How does a small protein hold a surface that is both greasy and charged? This site on a VOC domain-containing protein from Bacteroidota spans strands and loops, with tryptophans lying among lysines and acidic side chains. A binder has to cover the nonpolar parts without stranding polar groups away from water. All structures and binding effects described here are computed estimates, untested by experiment.

The target sequence is MNTKFEAGINIAIKVPKSKYEKTVAFYRDILKLEVEEKPIANPTVSKTHKVKFGNNIIWLDCVDNYTHSETWLQLTVPDVEAATDHLRLNGVETCDELEELPKNMHWIQDPAGTVFNLQKREIKQSE

The 71-residue starting binder is QFFYFLYFLFGEDFDDDSERLAEGMLLVDKDEDEARSILRSFRGSESRRVRRMAREYLREFLGDDDPFFDD

Modelled complex:
């Protein structure tokens, strides 16, 4: 089925600037996970750290205008247009105004406001 | 310019080619001629993932099924 949703590996935690350094230290120094700062230039995210988290990747994103953290997740589908049509038929519109995306990626939200990236599932191949 | 969505596409496996690719991907619905020019420039990229993604964008969104892309 071209609209079968599966989890993506990326998790973005939008962390208020005032709490950012202590949050990074929690993952790096207390939990002792692998944490690495990665380059970024983005209007809303001023700094990011990659955290290896089992089969997932957590991105700790520094955001200036937040007062509380938010967690954004990722979904993959075989066919993004078909998935978007399915979502629309069930009352779920995209919210791409949240952050700029290329044509075949979208932001969607659940009824509680949790954000998901929606992207095409890649065919697994080795290089 | 460094696009945040690249992390969602590539994780940490991106470089200058990935940034230029992202520029082309964003231009698809803004400037089709420039987008096509940028995406076609990846025909010989050493990254299979970059080549495949550029080819898919050309085909899916610009109607450009370029036979010269390496697999």
């Amino acid at each position: 089925m071209n609209t079968k949703f599966e989890a993506g590996i990326n998790i973005a935690i939008k962390v208020p600037k005032s709490k950012y350094e202590k949050t990074v230290a929690f993952y790096r120094d207390i939990l002792k996970l692998e944490v690495e700062e990665k380059p970024i230039a983005n209007p809303t995210v001023s700094k990011t750290h990659k955290v290896k988290f089992g089969n997932n990747i957590i991105w700790l994103d520094c955001v200036d205008n937040y007062t509380h953290s938010e967690t954004w997740l990722q979904l993959t589908v075989p066919d993004v247009e078909a998935a978007t049509d399915h979502l629309r038929l069930n009352g779920v519109e995209t919210c791409d105004e949240l952050e700029e995306l290329p044509k075949n990626m979208h932001w969607i939200q659940d009824p509680a406001g949790t954000v998901f990236n929606l992207q095409k599932r890649e065919i697994k191949q080795s290089e | 310019q460094f696009f945040y969505f690249l992390y969602f596409l590539f994780g940490e496996d991106f470089d200058d080619d990935s940034e230029r690719l992202a520029e082309g991907m964003l231009l698809v619905d803004k400037d089709e001629d420039e987008a096509r020019s940028i995406l076609r420039s990846f025909r010989g990229s050493e990254s299979r993932r970059v080549r495949r993604m550029a080819r898919e964008y050309l085909r899916e969104f610009l109607g450009d099924d370029d036979p010269f892309f390496d697999d």

Each step edits the parent sequence, meaning the best design so far, and is compared with it.

After Arg48 to Tyr, does predicted binding go down? No, it stays about level. Arg48, in the binder's fourth helix, only grazes target Gln125 and Glu127, and tyrosine finds no lasting partner. The position seems to contribute little, and the parent sequence is kept.

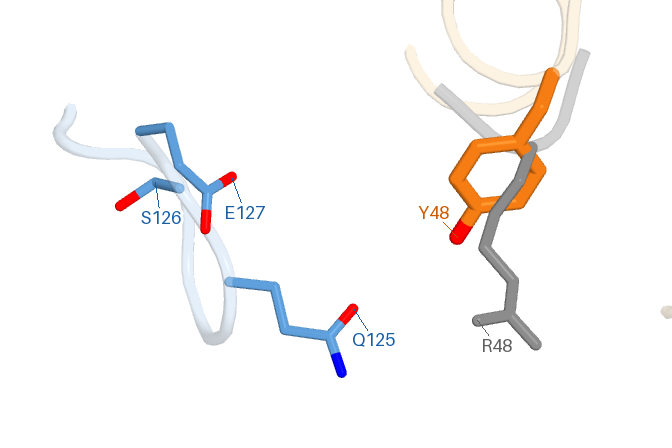
Arg48 to Tyr near target Gln125, Ser126 and Glu127, with the old side chain gray, the new one orange and target residues blue. Each close-up shows one of several predicted models, with close polar atoms joined by dashes; the text counts only contacts that most of the models share.

True or false: with Tyr7 to Arg and Phe61 to Thr, the binder is predicted to hold less tightly? False; it holds far more tightly, and both edits enter the parent sequence. In the first helix, Tyr7 lies against target Lys38, Thr48 and Trp59 and hydrogen-bonds to the Pro39 backbone. Arginine keeps the Trp59 contact, hydrogen-bonds to Thr48 and forms a salt bridge with target Asp61. In the fourth helix, the smaller Thr61 still touches target Lys103 but lets go of Asn104. The new charge pair is an attractive explanation, though this step cannot divide the credit.

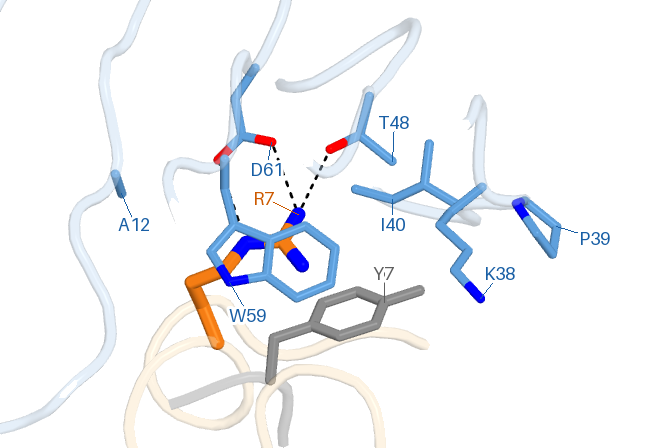
Tyr7 to Arg, with target Lys38, Pro39, Thr48, Trp59 and Asp61.

Do Leu26 to Glu and Arg49 to Lys compromise predicted binding? Yes, severely, and no reliable complex emerges. In the parent, Leu26 of the second helix rests on target Glu100, Leu101 and Pro102, while Arg49 of the fourth pairs with target Glu122. Lysine conserves that charge, whereas glutamate would put an acid beside Glu100. That makes position 26 the likelier culprit, though either edit could contribute.

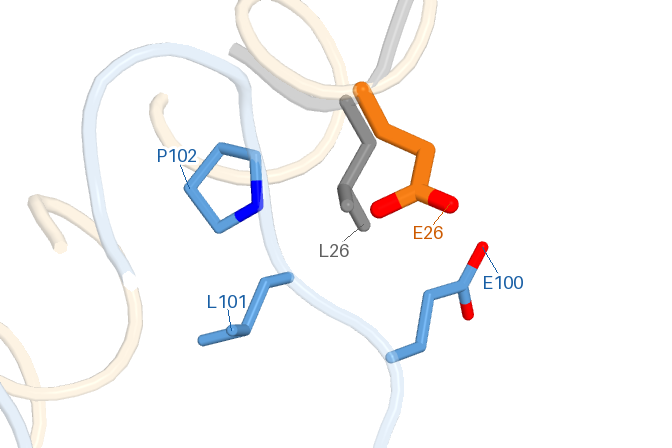
Leu26 to Glu, overlaid on the parent's pose, with target Glu100, Leu101 and Pro102.

Do Gln1 to Phe and Glu56 to Ser weaken or strengthen the modeled grip? They weaken it greatly. At the binder's tip, glutamine brushes target Ala41 and Pro43, and phenylalanine brushes only Ala41. In the fourth helix, serine gives up the salt bridge from Glu56 to target Lys120. Binder Phe2 also loses a backbone hydrogen bond to target Asn42, so the trouble may lie at either place.

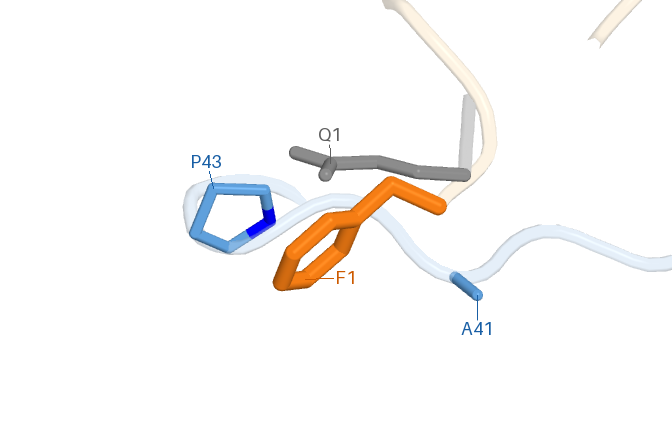
Gln1 to Phe, with target Ala41 and Pro43.

Would you expect Phe2 to Arg with Phe8 to Trp to damage binding? The prediction is that binding suffers. Phe2, in the opening loop, lies against target Ile40 and Asn42 and makes backbone hydrogen bonds with Ala41 and Asn42; arginine retains only a glancing touch on Ala41. In the first helix, Trp8 keeps the contacts of Phe8 in a pocket that includes target Trp72, Leu73 and Trp107. The visible loss points toward position 2, without clearing tryptophan.

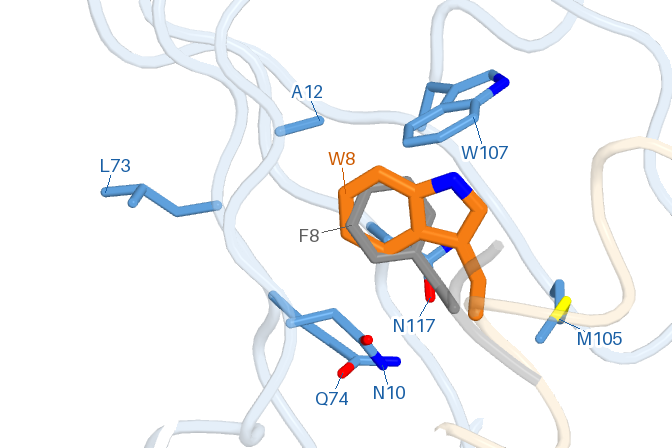
Phe8 to Trp, with target Asn10, Ala12, Leu73, Gln74, Trp107 and Asn117.

After Arg7 to Tyr and Asp64 to Glu, does computed binding fall? Yes, a long way. Tyrosine resumes its old contacts but gives up the bonds to target Thr48 and Asp61. Binder position 64, in a loop, has no steady partner with either acid. Thr61 is still present, so this result suggests that Arg7 matters to the earlier gain.

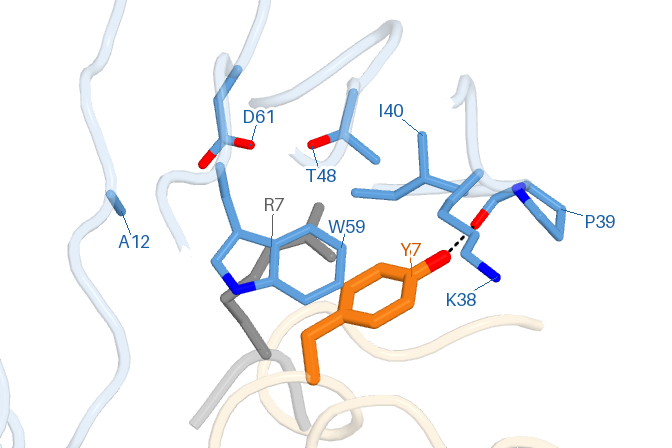
Arg7 to Tyr, with target Lys38, Pro39, Thr48, Trp59 and Asp61.

True or false: the Phe8 to Asn variant is predicted to bind less tightly than the parent? True, by a wide margin, with no dependable placement on the target. Phe8 sits among target Asn10, Ala12, Trp72, Leu73, Gln74, Trp107 and Asn117. Although some of these are polar, a small amide probably cannot replace the broad nonpolar surface of a ring.

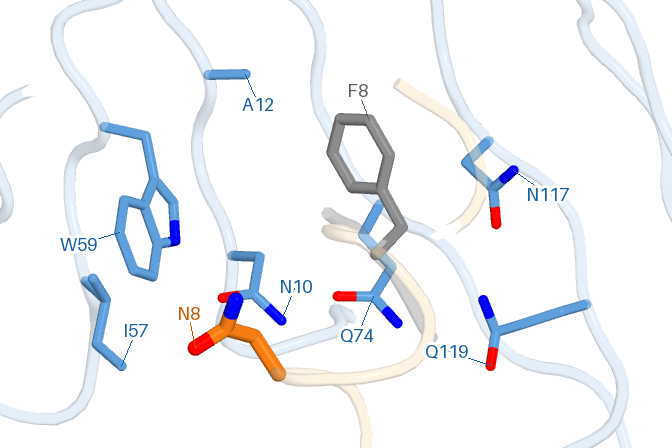
Phe8 to Asn, overlaid on the parent's pose, with target Asn10, Ala12, Trp59, Gln74 and Asn117.

Does Phe2 to Arg together with Thr61 to Tyr compromise modeled binding? Yes, it does. Arg2 again loses phenylalanine's hold, merely skimming target Ala41, Asn42 and Pro43. Tyr61 touches target Lys103 as threonine does, while nearby binder Glu60 loses its salt bridge to target Lys120. Arg2 is common to both weakened variants that contain it, which casts suspicion on it without isolating it.

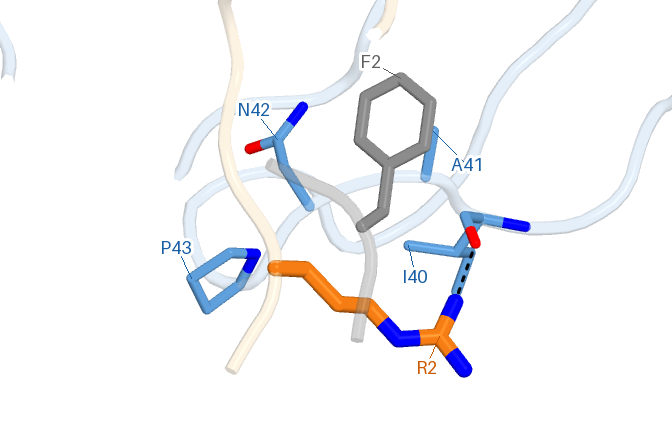
Phe2 to Arg, with target Ile40, Ala41, Asn42 and Pro43.

Does Met25 to Val loosen or tighten the predicted grip? It loosens it sharply, leaving the binding arrangement uncertain. Met25 reaches from the second helix to target Pro102. Valine is also nonpolar, but it is shorter and less suited to helices, so it may fall short of the proline or unsettle the binder.

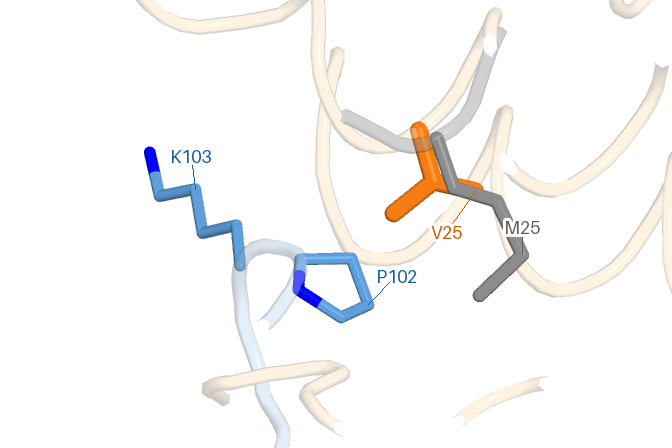
Met25 to Val, overlaid on the parent's pose, with target Pro102 and Lys103.

Is Phe14 to Ala expected to damage binding? It isn't; binding improves, and Ala14 joins the parent sequence. Neither side chain at this loop position has a steady target contact. Elsewhere, binder Asp29 gains a salt bridge to target Lys103, and binder Tyr57 shifts from Lys103 onto Pro102 and Asn104. The same shifts accompany the much weaker Phe1 and Ser56 variant, however, so contacts alone do not explain the gain.

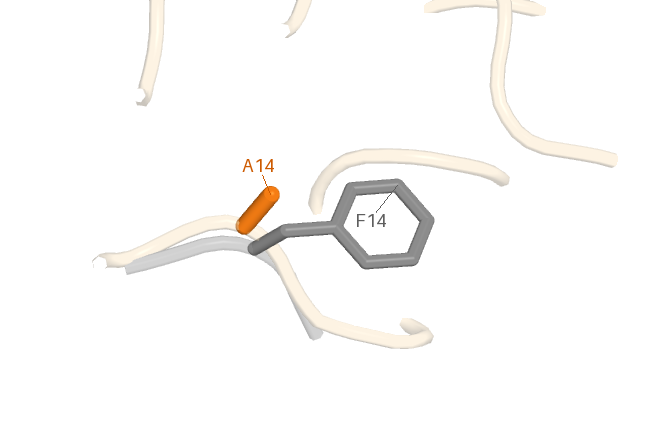
Phe14 to Ala, with no target residue near enough to be drawn.

After Phe5 to Lys, does predicted binding drop? Yes, steeply, and the complex can no longer be modeled with confidence. From the first helix, Phe5 nestles against target Leu101, Pro102, Met105 and Trp107. Lysine would bring a charge into this oily patch, probably losing both the ring's fit and its own contact with water.

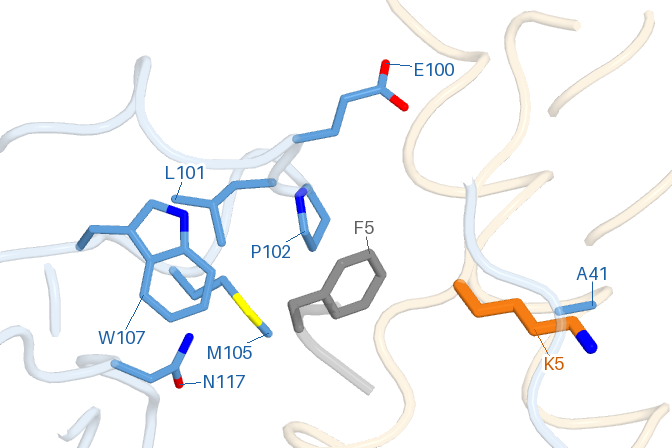
Phe5 to Lys, overlaid on the parent's pose, with target Leu101, Pro102, Met105 and Trp107.

True or false: Arg49 to Glu lowers the computed affinity? True, and greatly. The salt bridge with target Glu122 gives way to two negative charges close together. Turning attraction into repulsion is the likely cause.

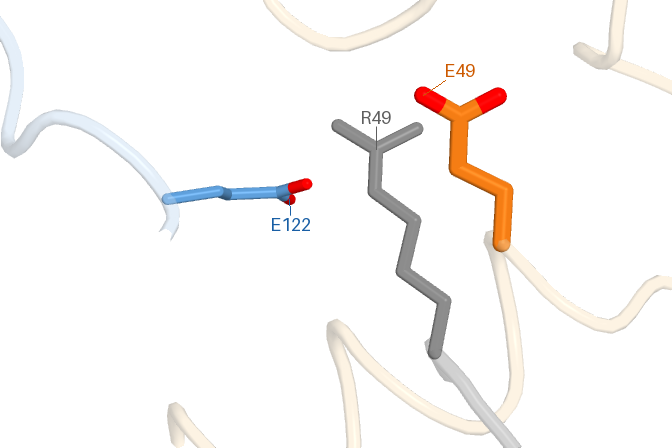
Arg49 to Glu, with target Glu122.

Does Arg7 to Lys compromise predicted binding? Yes, heavily, despite the conserved charge. Lysine still lies on target Trp59 but makes neither the hydrogen bond to Thr48 nor the salt bridge to Asp61. Arginine's longer reach and flat, branched end probably let it serve both partners at once.

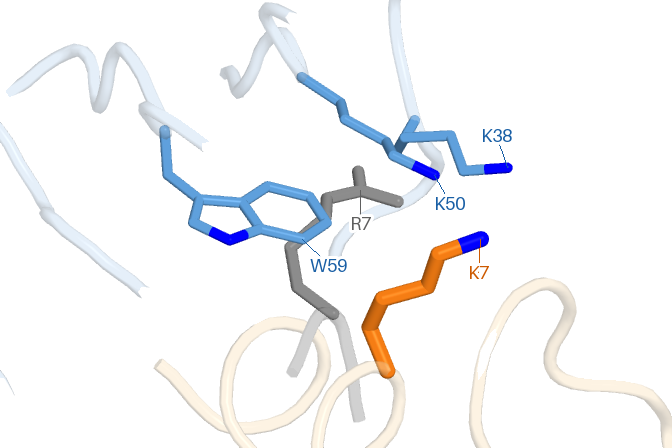
Arg7 to Lys, with the old binder overlaid on the new pose, near target Lys38, Lys50 and Trp59.

Does Leu26 to His weaken or strengthen the modeled hold? It weakens it greatly, and no convincing bound arrangement is found. Leucine offers a nonpolar surface to the target loop from Glu100 to Pro102. Histidine, like the glutamate tried earlier, is more polar and differently shaped, which suggests that this spot needs leucine's greasy fit.

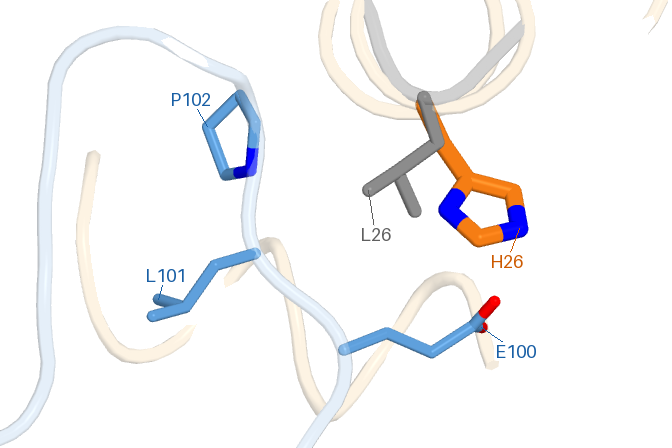
Leu26 to His, overlaid on the parent's pose, with target Glu100, Leu101 and Pro102.

Would Arg7 to Gln harm predicted binding? It would; binding suffers badly, and the binder's position becomes doubtful. Glutamine can donate hydrogen bonds, but it is shorter and has no charge to offer target Asp61. Together with tyrosine and lysine, it suggests that both charge and geometry count here.

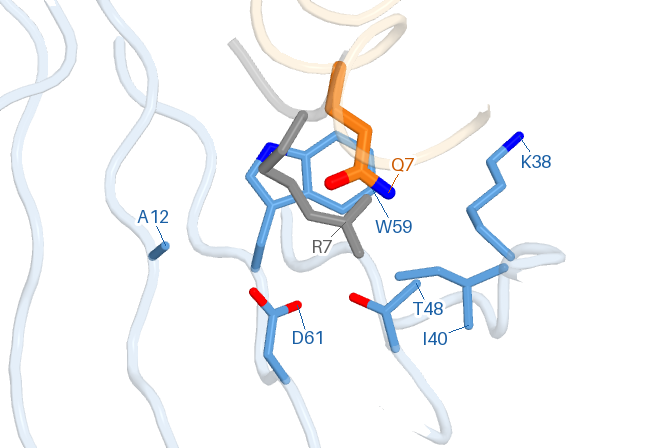
Arg7 to Gln, with target Thr48, Trp59 and Asp61.

After Phe2 to Lys, does the expected affinity go down? Yes, it does. Lysine touches target Ala41 and Asn42 and hydrogen-bonds to the Ile40 backbone, but the ring's contact with Ile40 and the original backbone hydrogen bonds are gone. As with arginine, a flexible, charged side chain seems less able to seat the binder on this loop.

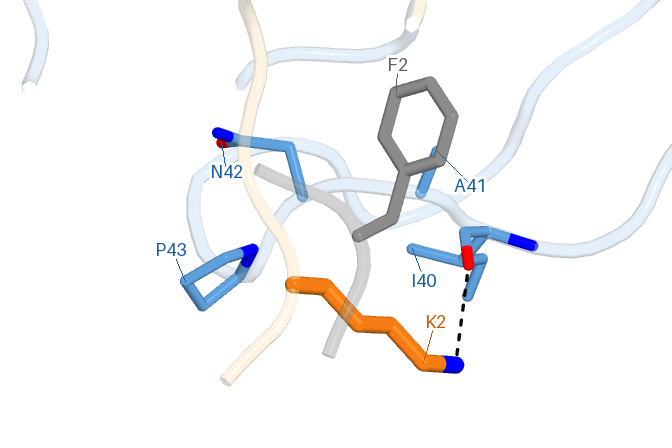
Phe2 to Lys, with target Ile40, Ala41, Asn42 and Pro43.

True or false: the Tyr4 to Phe variant binds less tightly in the model? True, far less tightly. This first-helix ring stays against target Lys14, Trp72 and Glu99, trading Val45 and Asp61 for Ala12 and Trp107. Removing the hydroxyl also removes a hydrogen bond to target Asp61, which plausibly accounts for the loss.

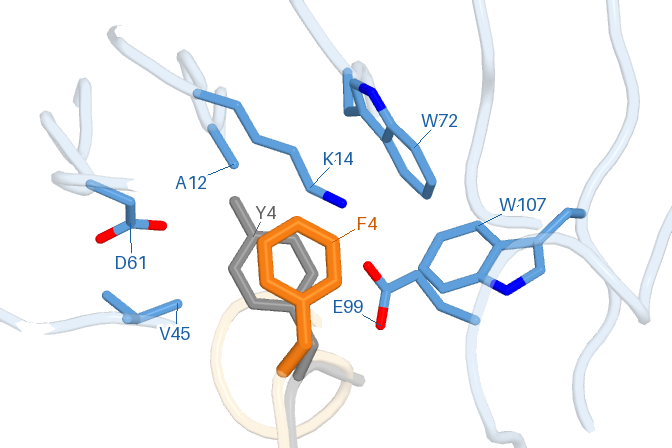
Tyr4 to Phe, with target Lys14, Val45, Asp61, Trp72, Glu99 and Trp107.

Does Arg48 to Glu compromise predicted binding? No, it roughly matches the parent, which is kept. Neither side chain has a steady target partner here. Charge reversal is costly at neighboring binder position 49, so its effect seems to depend on what the side chain faces.

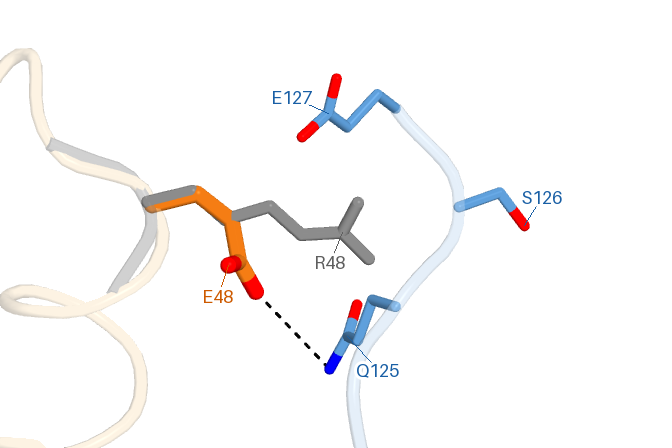
Arg48 to Glu, with target Gln125, Ser126 and Glu127.

The best design overall carries Tyr7 to Arg, Phe14 to Ala and Phe61 to Thr. It is predicted to bind far better than the start, with a confidently modeled interface.

Its sequence is QFFYFLRFLFGEDADDDSERLAEGMLLVDKDEDEARSILRSFRGSESRRVRRMAREYLRETLGDDDPFFDD

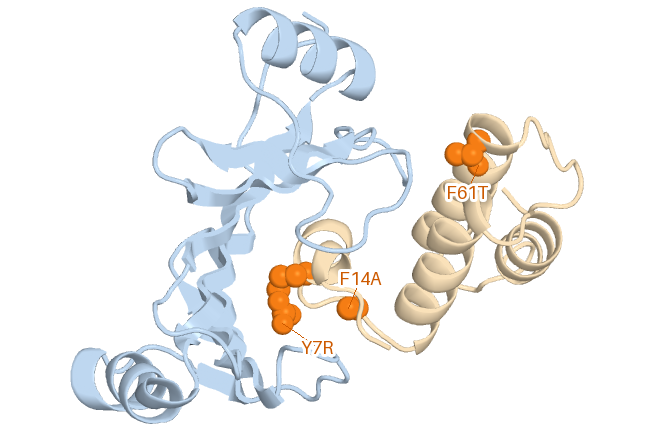
The final complex, with the target pale blue, the binder pale orange and side chains that differ from the start as orange spheres.

What does this target want, then? The predictions favor a first helix with phenylalanine at position 5 against target Leu101, Pro102, Met105 and Trp107, and another at position 8 in the pocket by Trp72 and Trp107. They favor serving target Asp61 with both the hydroxyl of Tyr4 and the charge of Arg7, which also reaches Thr48 and Trp59.

Around that center, they favor Phe2 on the target's Ile40 loop, nonpolar Met25 and Leu26 over target Pro102, and Arg49 opposite target Glu122. Away from the interface, alanine is preferred to phenylalanine at binder position 14, and position 48 is tolerant.

The edits to avoid put polar or charged groups on the nonpolar contacts, or an acid opposite Glu122. Even mild-looking swaps, such as Arg7 to Lys, Tyr4 to Phe and Met25 to Val, carry a large predicted cost.